# Designing a minibinder for a Nocardia TetR family regulator

The target is a TetR family transcriptional regulator C-terminal domain-containing protein from Nocardia.

Target sequence: VLDADTPALEKLRTLLWIVVDAPDADPIGCLVVNSTVELGPRDAEVAAKLRADQRYRLELLTAVIERGQRDGEIGRDKDARTLALFVIATIGGLQVAARGGADRAERAAIATTALDAL

Starting binder sequence: SIIEELSESLSEFLRALRSGASESDLKKIAERIIDLLEEFVEEVDDERLARAAKGALDAAKEYVKSGKTKSFAIHAFFFTVYLSP

Here is the predicted structure of the unmutated complex.
Amino acid sequence: VLDADTPALEKLRTLLWIVVDAPDADPIGCLVVNSTVELGPRDAEVAAKLRADQRYRLELLTAVIERGQRDGEIGRDKDARTLALFVIATIGGLQVAARGGADRAERAAIATTALDAL
Amino acid sequence: SIIEELSESLSEFLRALRSGASESDLKKIAERIIDLLEEFVEEVDDERLARAAKGALDAAKEYVKSGKTKSFAIHAFFFTVYLSP
């Protein structure tokens, strides 16, 4: 399903639907401490891990999108890194929408709209 | 190779999840992934890859204990993409 022959848009759809289908608000791609503010050194260490995770995932999504642009699935008029940031922002928005009470149909509509914009 | 086995097993998990496989079937796949990741982590020299593998391993173990799929599915997605450029 996610091998080298899988189209880039199918990979992005797979990711977005994991998020749409997950009803709880677990952090996605982050090592976030969910319940307690920790003291300075531990806060800095957590922040560094979150930044490293975010960079790693941004790089991977950028590469997926670049592949989609080379293959003609995704437009070449926008920078692949910017589109990857857009996908990440959409995932964050899906989490906020879920916490605000958006049902699955509403979350799916957001994800579909995001895929259509690529 | 262990990388091919990992990529195949992670993809199998995501495929089974999407198709609505039973918790028992998903757990079996996750346990195989845990075994592969434990071996992989001991052999990999690249710090970045080792960190990604350890994150996936921790998420797989938590999935087997709790049945909550979200974190492990996200880890499986990104690690599979990493292994299959």

All structures and binding outcomes here are predictions from computer models, not measurements.

## Binder helices 4 and 1

Problem 1. Which way does predicted affinity move with p.Lys70Thr + p.Tyr82Asp?

Solution. Upward, making this the baseline. In helix 4, Lys70 lies against target Ala22 and Asp26 and hydrogen-bonds to Asp24's backbone; the shorter threonine only grazes target Ile18, Ala22 and Pro23. Asp82 keeps tyrosine's contacts with target Tyr56 and Leu60 and adds a hydrogen bond to Tyr56. That bond may help, but neither mutation is tested alone.

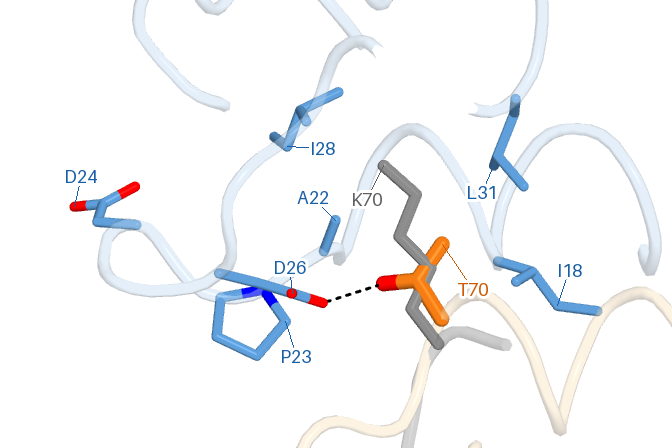
The p.Lys70Thr site near target Ala22, Pro23 and Asp26, with the old side chain gray, the new orange and target residues blue. Throughout, dashed lines are the polar contacts of just the one model drawn; a bond that most other predictions lack is treated as absent in the text.

Problem 2. Does p.Phe77Asp + p.Asp82Gln improve modelled binding over the baseline?

Solution. No, it declines sharply, and the binder cannot be placed reliably. Baseline Phe77 nestles against target Leu2, Lys11, Thr14 and Leu15. A small, charged aspartate probably suits this largely nonpolar patch poorly, though Gln82 may also disturb the bond to target Tyr56.

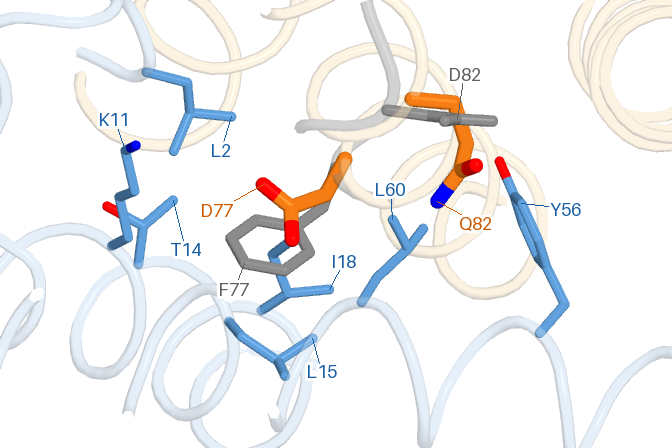
Mutations p.Phe77Asp + p.Asp82Gln overlaid on the baseline pose, near target Leu2, Leu15 and Tyr56.

Problem 3. Is p.Phe78Leu a predicted gain-of-binding variant?

Solution. No, it loses binding. Phe78, in helix 4, reaches target Leu15, Arg57, Leu60 and Leu61. Leucine keeps Arg57 and Leu61 and picks up Tyr56, but loses Leu15 and Leu60, suggesting it is too small to span this hydrophobic site.

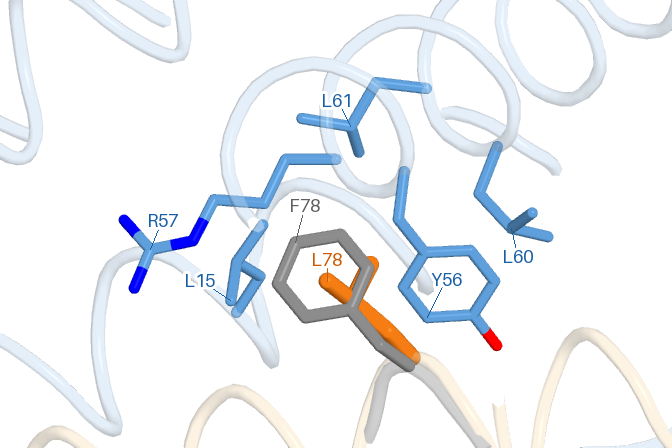
The p.Phe78Leu site among target Leu15, Arg57, Leu60 and Leu61.

Problem 4. What is the computed binding consequence of p.Leu10Met?

Solution. Essentially unaltered binding, so the baseline stays. Neither side chain at this helix 1 position makes lasting contact with the target.

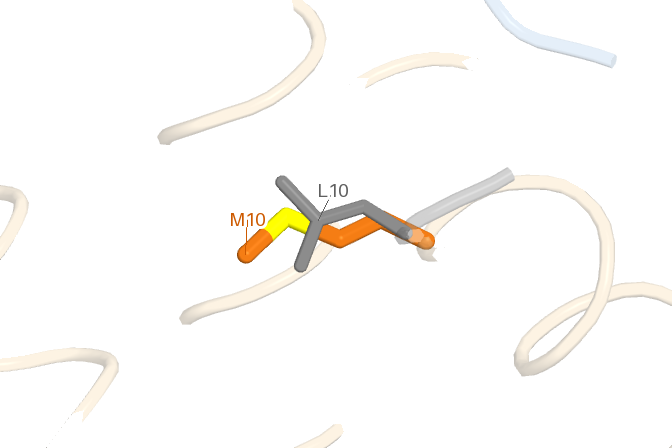
The p.Leu10Met site, with no target residue close enough to draw.

Problem 5. Where does p.His75Asn take predicted affinity?

Solution. Nowhere; it stays about level, and His75 remains. Both residues merely brush target Arg57 from helix 4, so this polar swap probably has little to disturb.

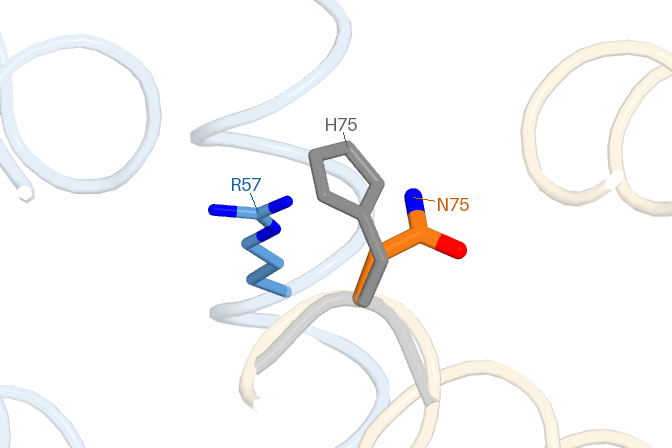
The p.His75Asn site beside target Arg57.

Problem 6. Compared with the baseline, is p.Phe78Asn expected to bind better?

Solution. No, far worse, with no dependable binding arrangement. Asparagine is small and polar, a poor partner for the target leucines around Phe78. Since leucine costs less, both size and hydrophobicity appear to matter.

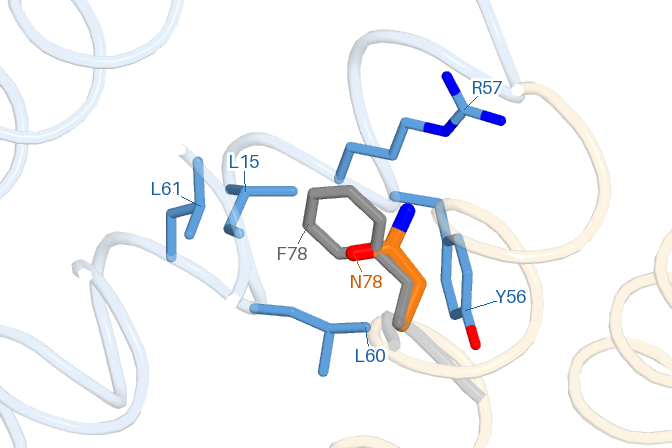
Mutation p.Phe78Asn overlaid on the baseline pose, near target Leu15, Leu60 and Leu61.

Problem 7. Does p.Arg18Trp + p.Phe78Leu count as a gain in modelled binding?

Solution. No, it is a large loss, and the binder's placement becomes uncertain. Arg18, in helix 1, only skims target Thr14 in the baseline. Leu78 alone does less damage, so the bulky tryptophan seems to add a penalty, though the contacts do not show why.

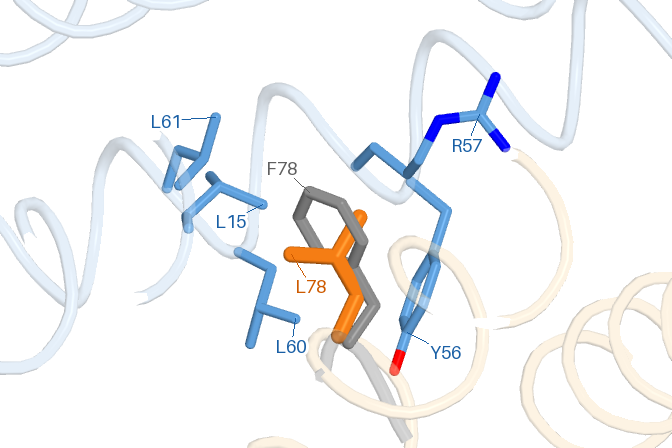
The p.Phe78Leu site in this variant, with target Leu15, Arg57 and Leu60.

Problem 8. How would you summarise the predicted effect of p.Phe77Ser + p.Asp82Phe?

Solution. Greatly reduced binding, without a trustworthy model of the complex. Serine cannot cover the target's Leu2 and Leu15 as a ring does, and Phe82's side chain cannot hydrogen-bond to target Tyr56. Either could contribute.

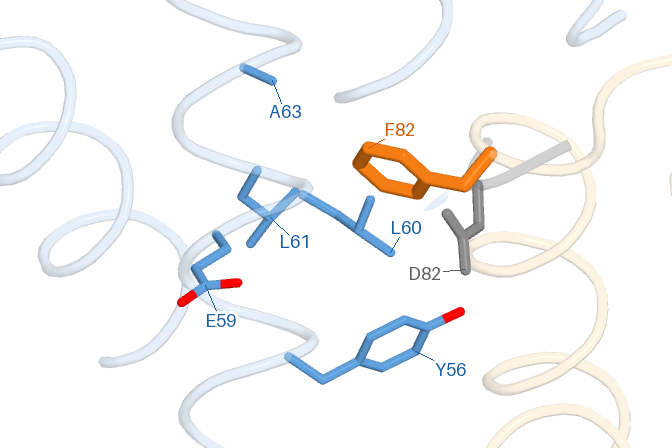
Mutation p.Asp82Phe overlaid on the baseline pose, near target Tyr56 and Leu60.

## The binder's loops and position 74

Problem 9. In which direction does p.Ser84Asn shift computed affinity?

Solution. Upward, and it joins the baseline. In the binder's C-terminal loop, Ser84 hydrogen-bonds to the backbone of target Leu2, whereas asparagine rests against target Asp3. The longer polar side chain may fit better, but this exchange does not clearly explain the gain.

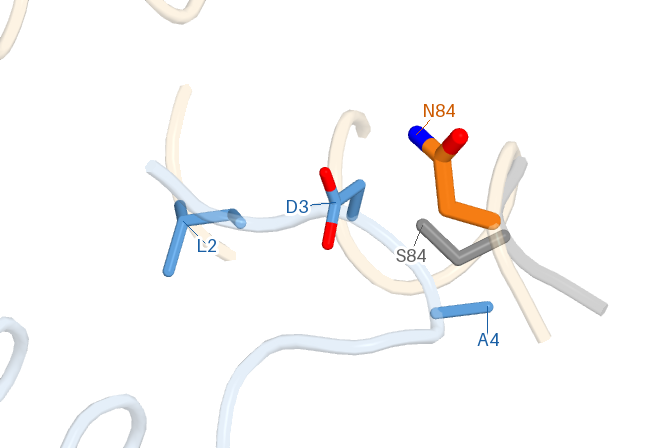
The p.Ser84Asn site beside target Leu2, Asp3 and Ala4.

Problem 10. Does p.Ile74Glu improve on the baseline's predicted binding?

Solution. No, it is on a par, so Ile74 stays. From helix 4, isoleucine lightly contacts target Ile18, Val19 and Arg57. Glutamate forms a salt bridge with target Arg57 and a hydrogen bond to Gln95, while binder His75 loses a hydrogen bond to Arg57. That loss and the cost of shedding water may offset the new bonds.

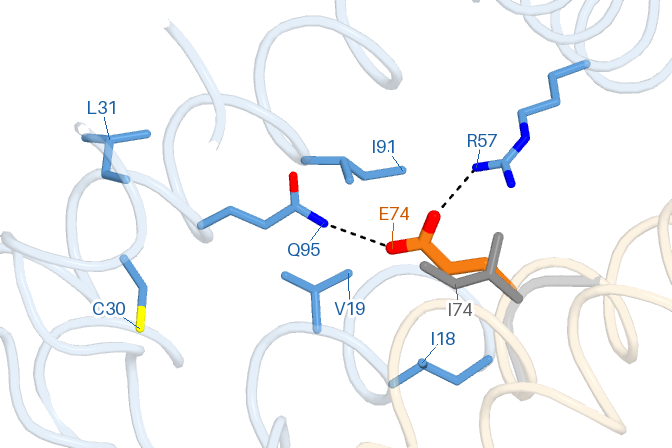
The p.Ile74Glu site near target Ile18, Arg57 and Gln95.

Problem 11. Should p.Lys68Ser + p.Pro85Glu be considered a predicted gain-of-binding variant?

Solution. No, it loses binding. In the loop before helix 4, Ser68 grazes target Asp26, where lysine has no stable contact. Terminal Glu85 gives up proline's faint contact with target Ala4. The contacts explain little; the added net negative charge may be unwelcome near the target's aspartates.

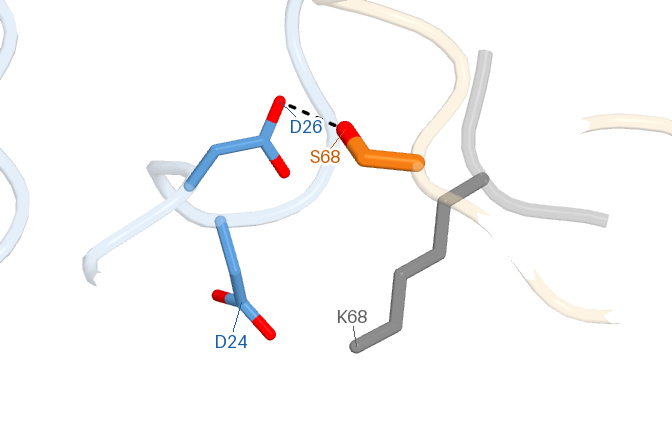
The p.Lys68Ser site near target Asp24 and Asp26.

Problem 12. What does p.Ile74Met + p.Pro85Gln mean for modelled binding?

Solution. Little change, and neither mutation is kept. Flexible Met74 settles against target Leu15, Ile18 and Ile91, while Gln85 brushes target Leu60 and Ala63 instead of Ala4. Binder His75 again loses its bond to target Arg57. Position 74 seems to tolerate quite different chemistries.

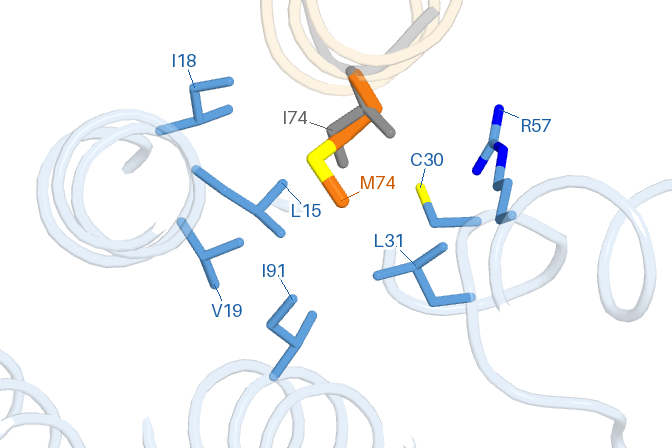
The p.Ile74Met site among target Leu15, Ile18 and Ile91.

## Helix 4 and its surroundings

Problem 13. Which way does expected affinity go with p.Glu42Arg + p.Gly55Asn?

Solution. Upward, and both enter the baseline. Position 42 in helix 2 and position 55 in helix 3 make no persistent target contact before or after, so contacts do not explain the result. Replacing glycine might steady the helix, or the charge reversal might suit an acidic target.

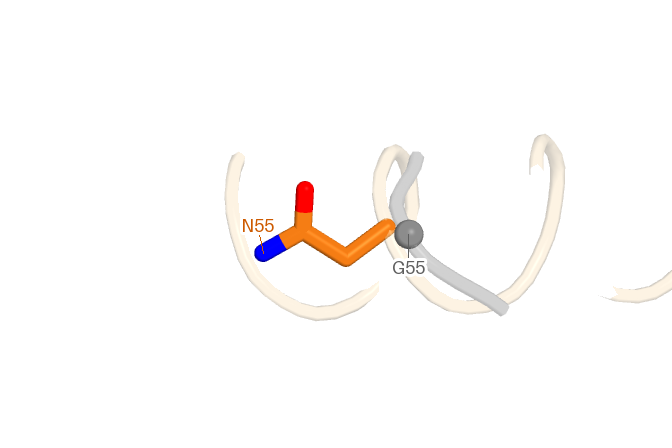
The p.Gly55Asn site, with no target residue within drawing range.

Problem 14. Is p.Lys68Tyr + p.Thr69Trp predicted to bind better than the baseline?

Solution. No, binding is comparable, and the baseline stands. The original residues only skim target Asp26 and Pro23. Tyr68 lies along target Ala25, Asp26 and Pro27, while Trp69 covers Asp21, Ala22 and Pro23 and makes a backbone hydrogen bond to Asp26. Covering this polar target loop apparently earns little.

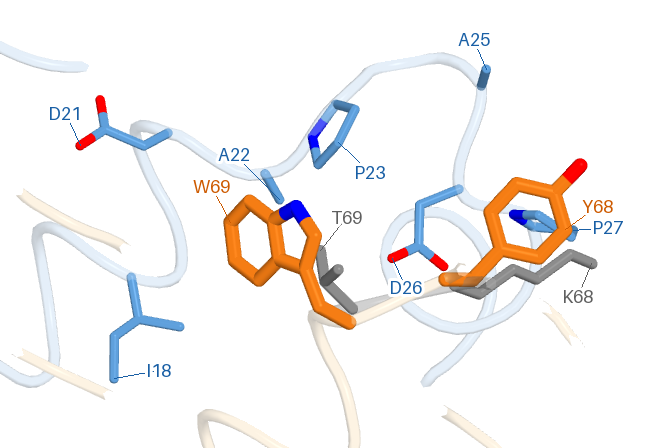
Mutations p.Lys68Tyr + p.Thr69Trp along target Asp21, Pro23, Asp26 and Pro27.

Problem 15. Does p.Phe77Leu + p.Phe78Gln gain binding in the model?

Solution. No, it loses heavily, and no reliable complex emerges. Both rings flanking target Leu15 are gone. Polar Gln78 resembles the costly Asn78 and could suffice to explain this, so Leu77's share is unknown.

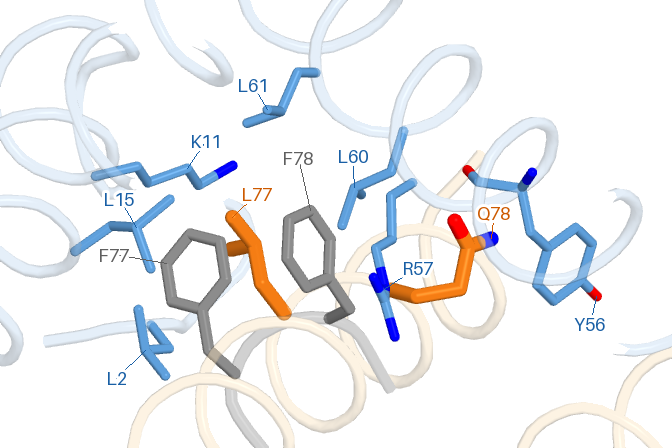
Mutations p.Phe77Leu + p.Phe78Gln near target Leu2, Leu15 and Leu60.

Problem 16. What is the predicted binding consequence of p.Ala52Leu + p.Asp82Met?

Solution. Reduced binding. Leu52, in helix 3, contacts target Tyr56 as alanine does. Met82 still meets target Tyr56 and Leu60 but lacks aspartate's hydrogen bond. The missing bond or crowding around Tyr56 may outweigh new salt bridges from binder Arg48 and Arg51 to target Glu59 and Asp53, respectively.

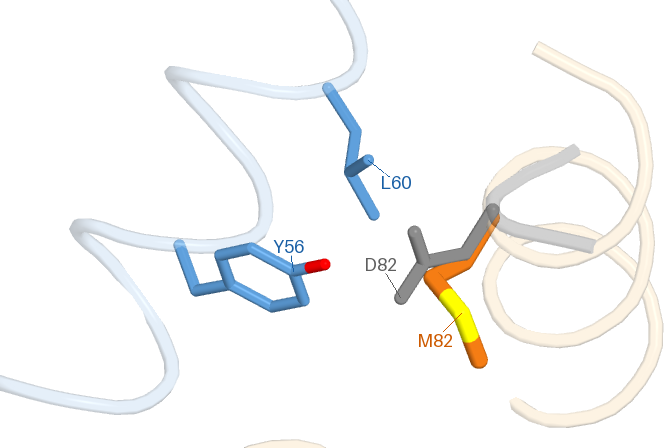
The p.Asp82Met site beside target Tyr56 and Leu60.

Problem 17. Where does computed affinity move with p.Phe77Met + p.Thr80Asp?

Solution. Steeply downward. Met77 retains phenylalanine's partners and adds target Ile18, and Asp80, in helix 4, still touches target Leu2. However, binder Ala73 loses target Ile18, and binder Asp82 its packing against target Tyr56. Trading a rigid ring for a flexible chain, placing a charge beside leucine, or both may be responsible.

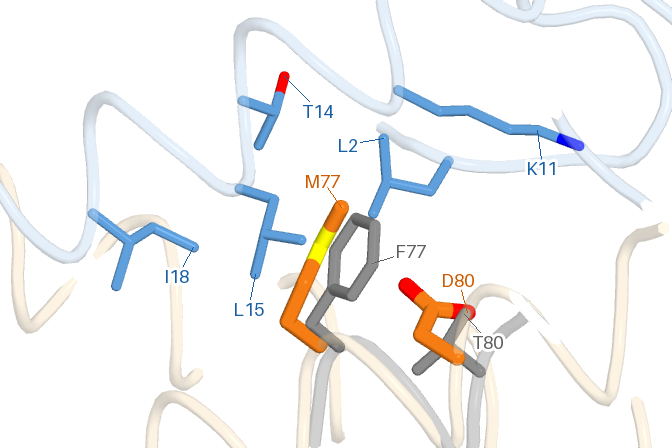
Mutations p.Phe77Met + p.Thr80Asp near target Leu2, Leu15 and Ile18.

Problem 18. Does p.Lys68His + p.Thr80Tyr improve modelled binding over the baseline?

Solution. No, it is about equal, and neither mutation is kept. His68 turns a glancing contact with target Asp26 into a hydrogen bond and reaches Pro27. Tyr80 keeps target Leu2 and adds packing and a hydrogen bond to Asp3's backbone, while binder Asn84 loses Asp3. These peripheral changes may simply balance.

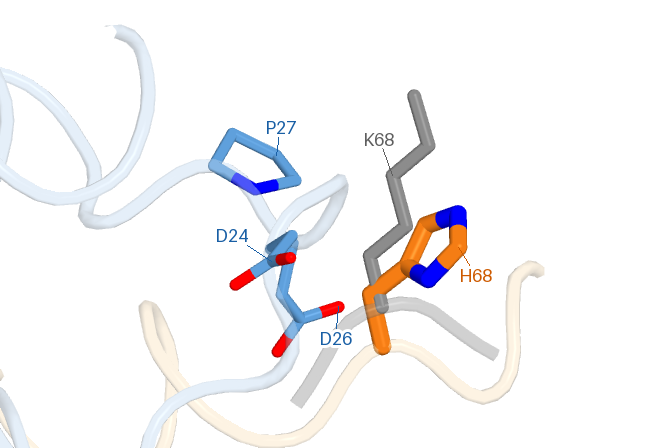
The p.Lys68His site near target Asp24, Asp26 and Pro27.

## The whole interface

The best design, from trial 13, carries p.Glu42Arg + p.Gly55Asn + p.Lys70Thr + p.Tyr82Asp + p.Ser84Asn. It is predicted to bind far better than the starting binder, with a confidently modelled interface.

Final sequence: SIIEELSESLSEFLRALRSGASESDLKKIAERIIDLLEEFVREVDDERLARAAKNALDAAKEYVKSGKTTSFAIHAFFFTVDLNP

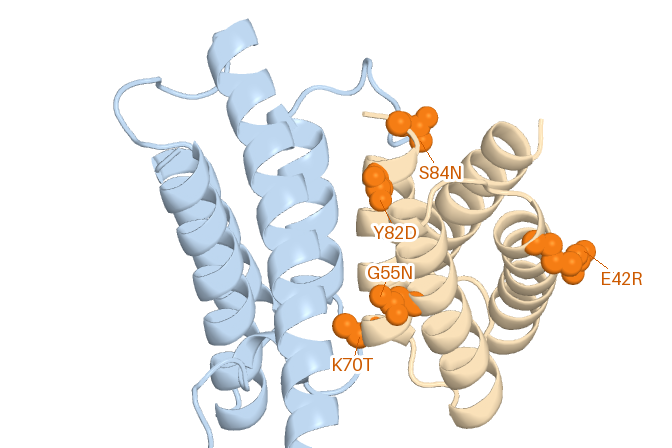
The final complex, target pale blue and binder pale orange, with side chains that differ from the start as orange spheres.

The predictions favor an interface carried by binder helix 4, with phenylalanines at 77 and 78 covering target Leu2, Leu15, Leu60 and Leu61. The evidence is clearest at 78; every replacement at 77 fares badly, but always alongside another mutation.

Around these rings, the favored design places Ala52 and hydrogen-bonding Asp82 against target Tyr56, compact Thr70 against Ala22 and Ile28, Ala73 against Ile18, Thr80 against Leu2, and polar Asn84 against Asp3. Of these, only Asn84's benefit is shown alone. Arg42 and Asn55 help as a pair, apparently indirectly.

Binder positions 74 and 75 look tolerant, and extra contacts from 68 and 69 bring no predicted gain. The predictions argue most strongly against smaller or polar replacements for the phenylalanines, and suggest caution with added acidic residues at 80 and 85.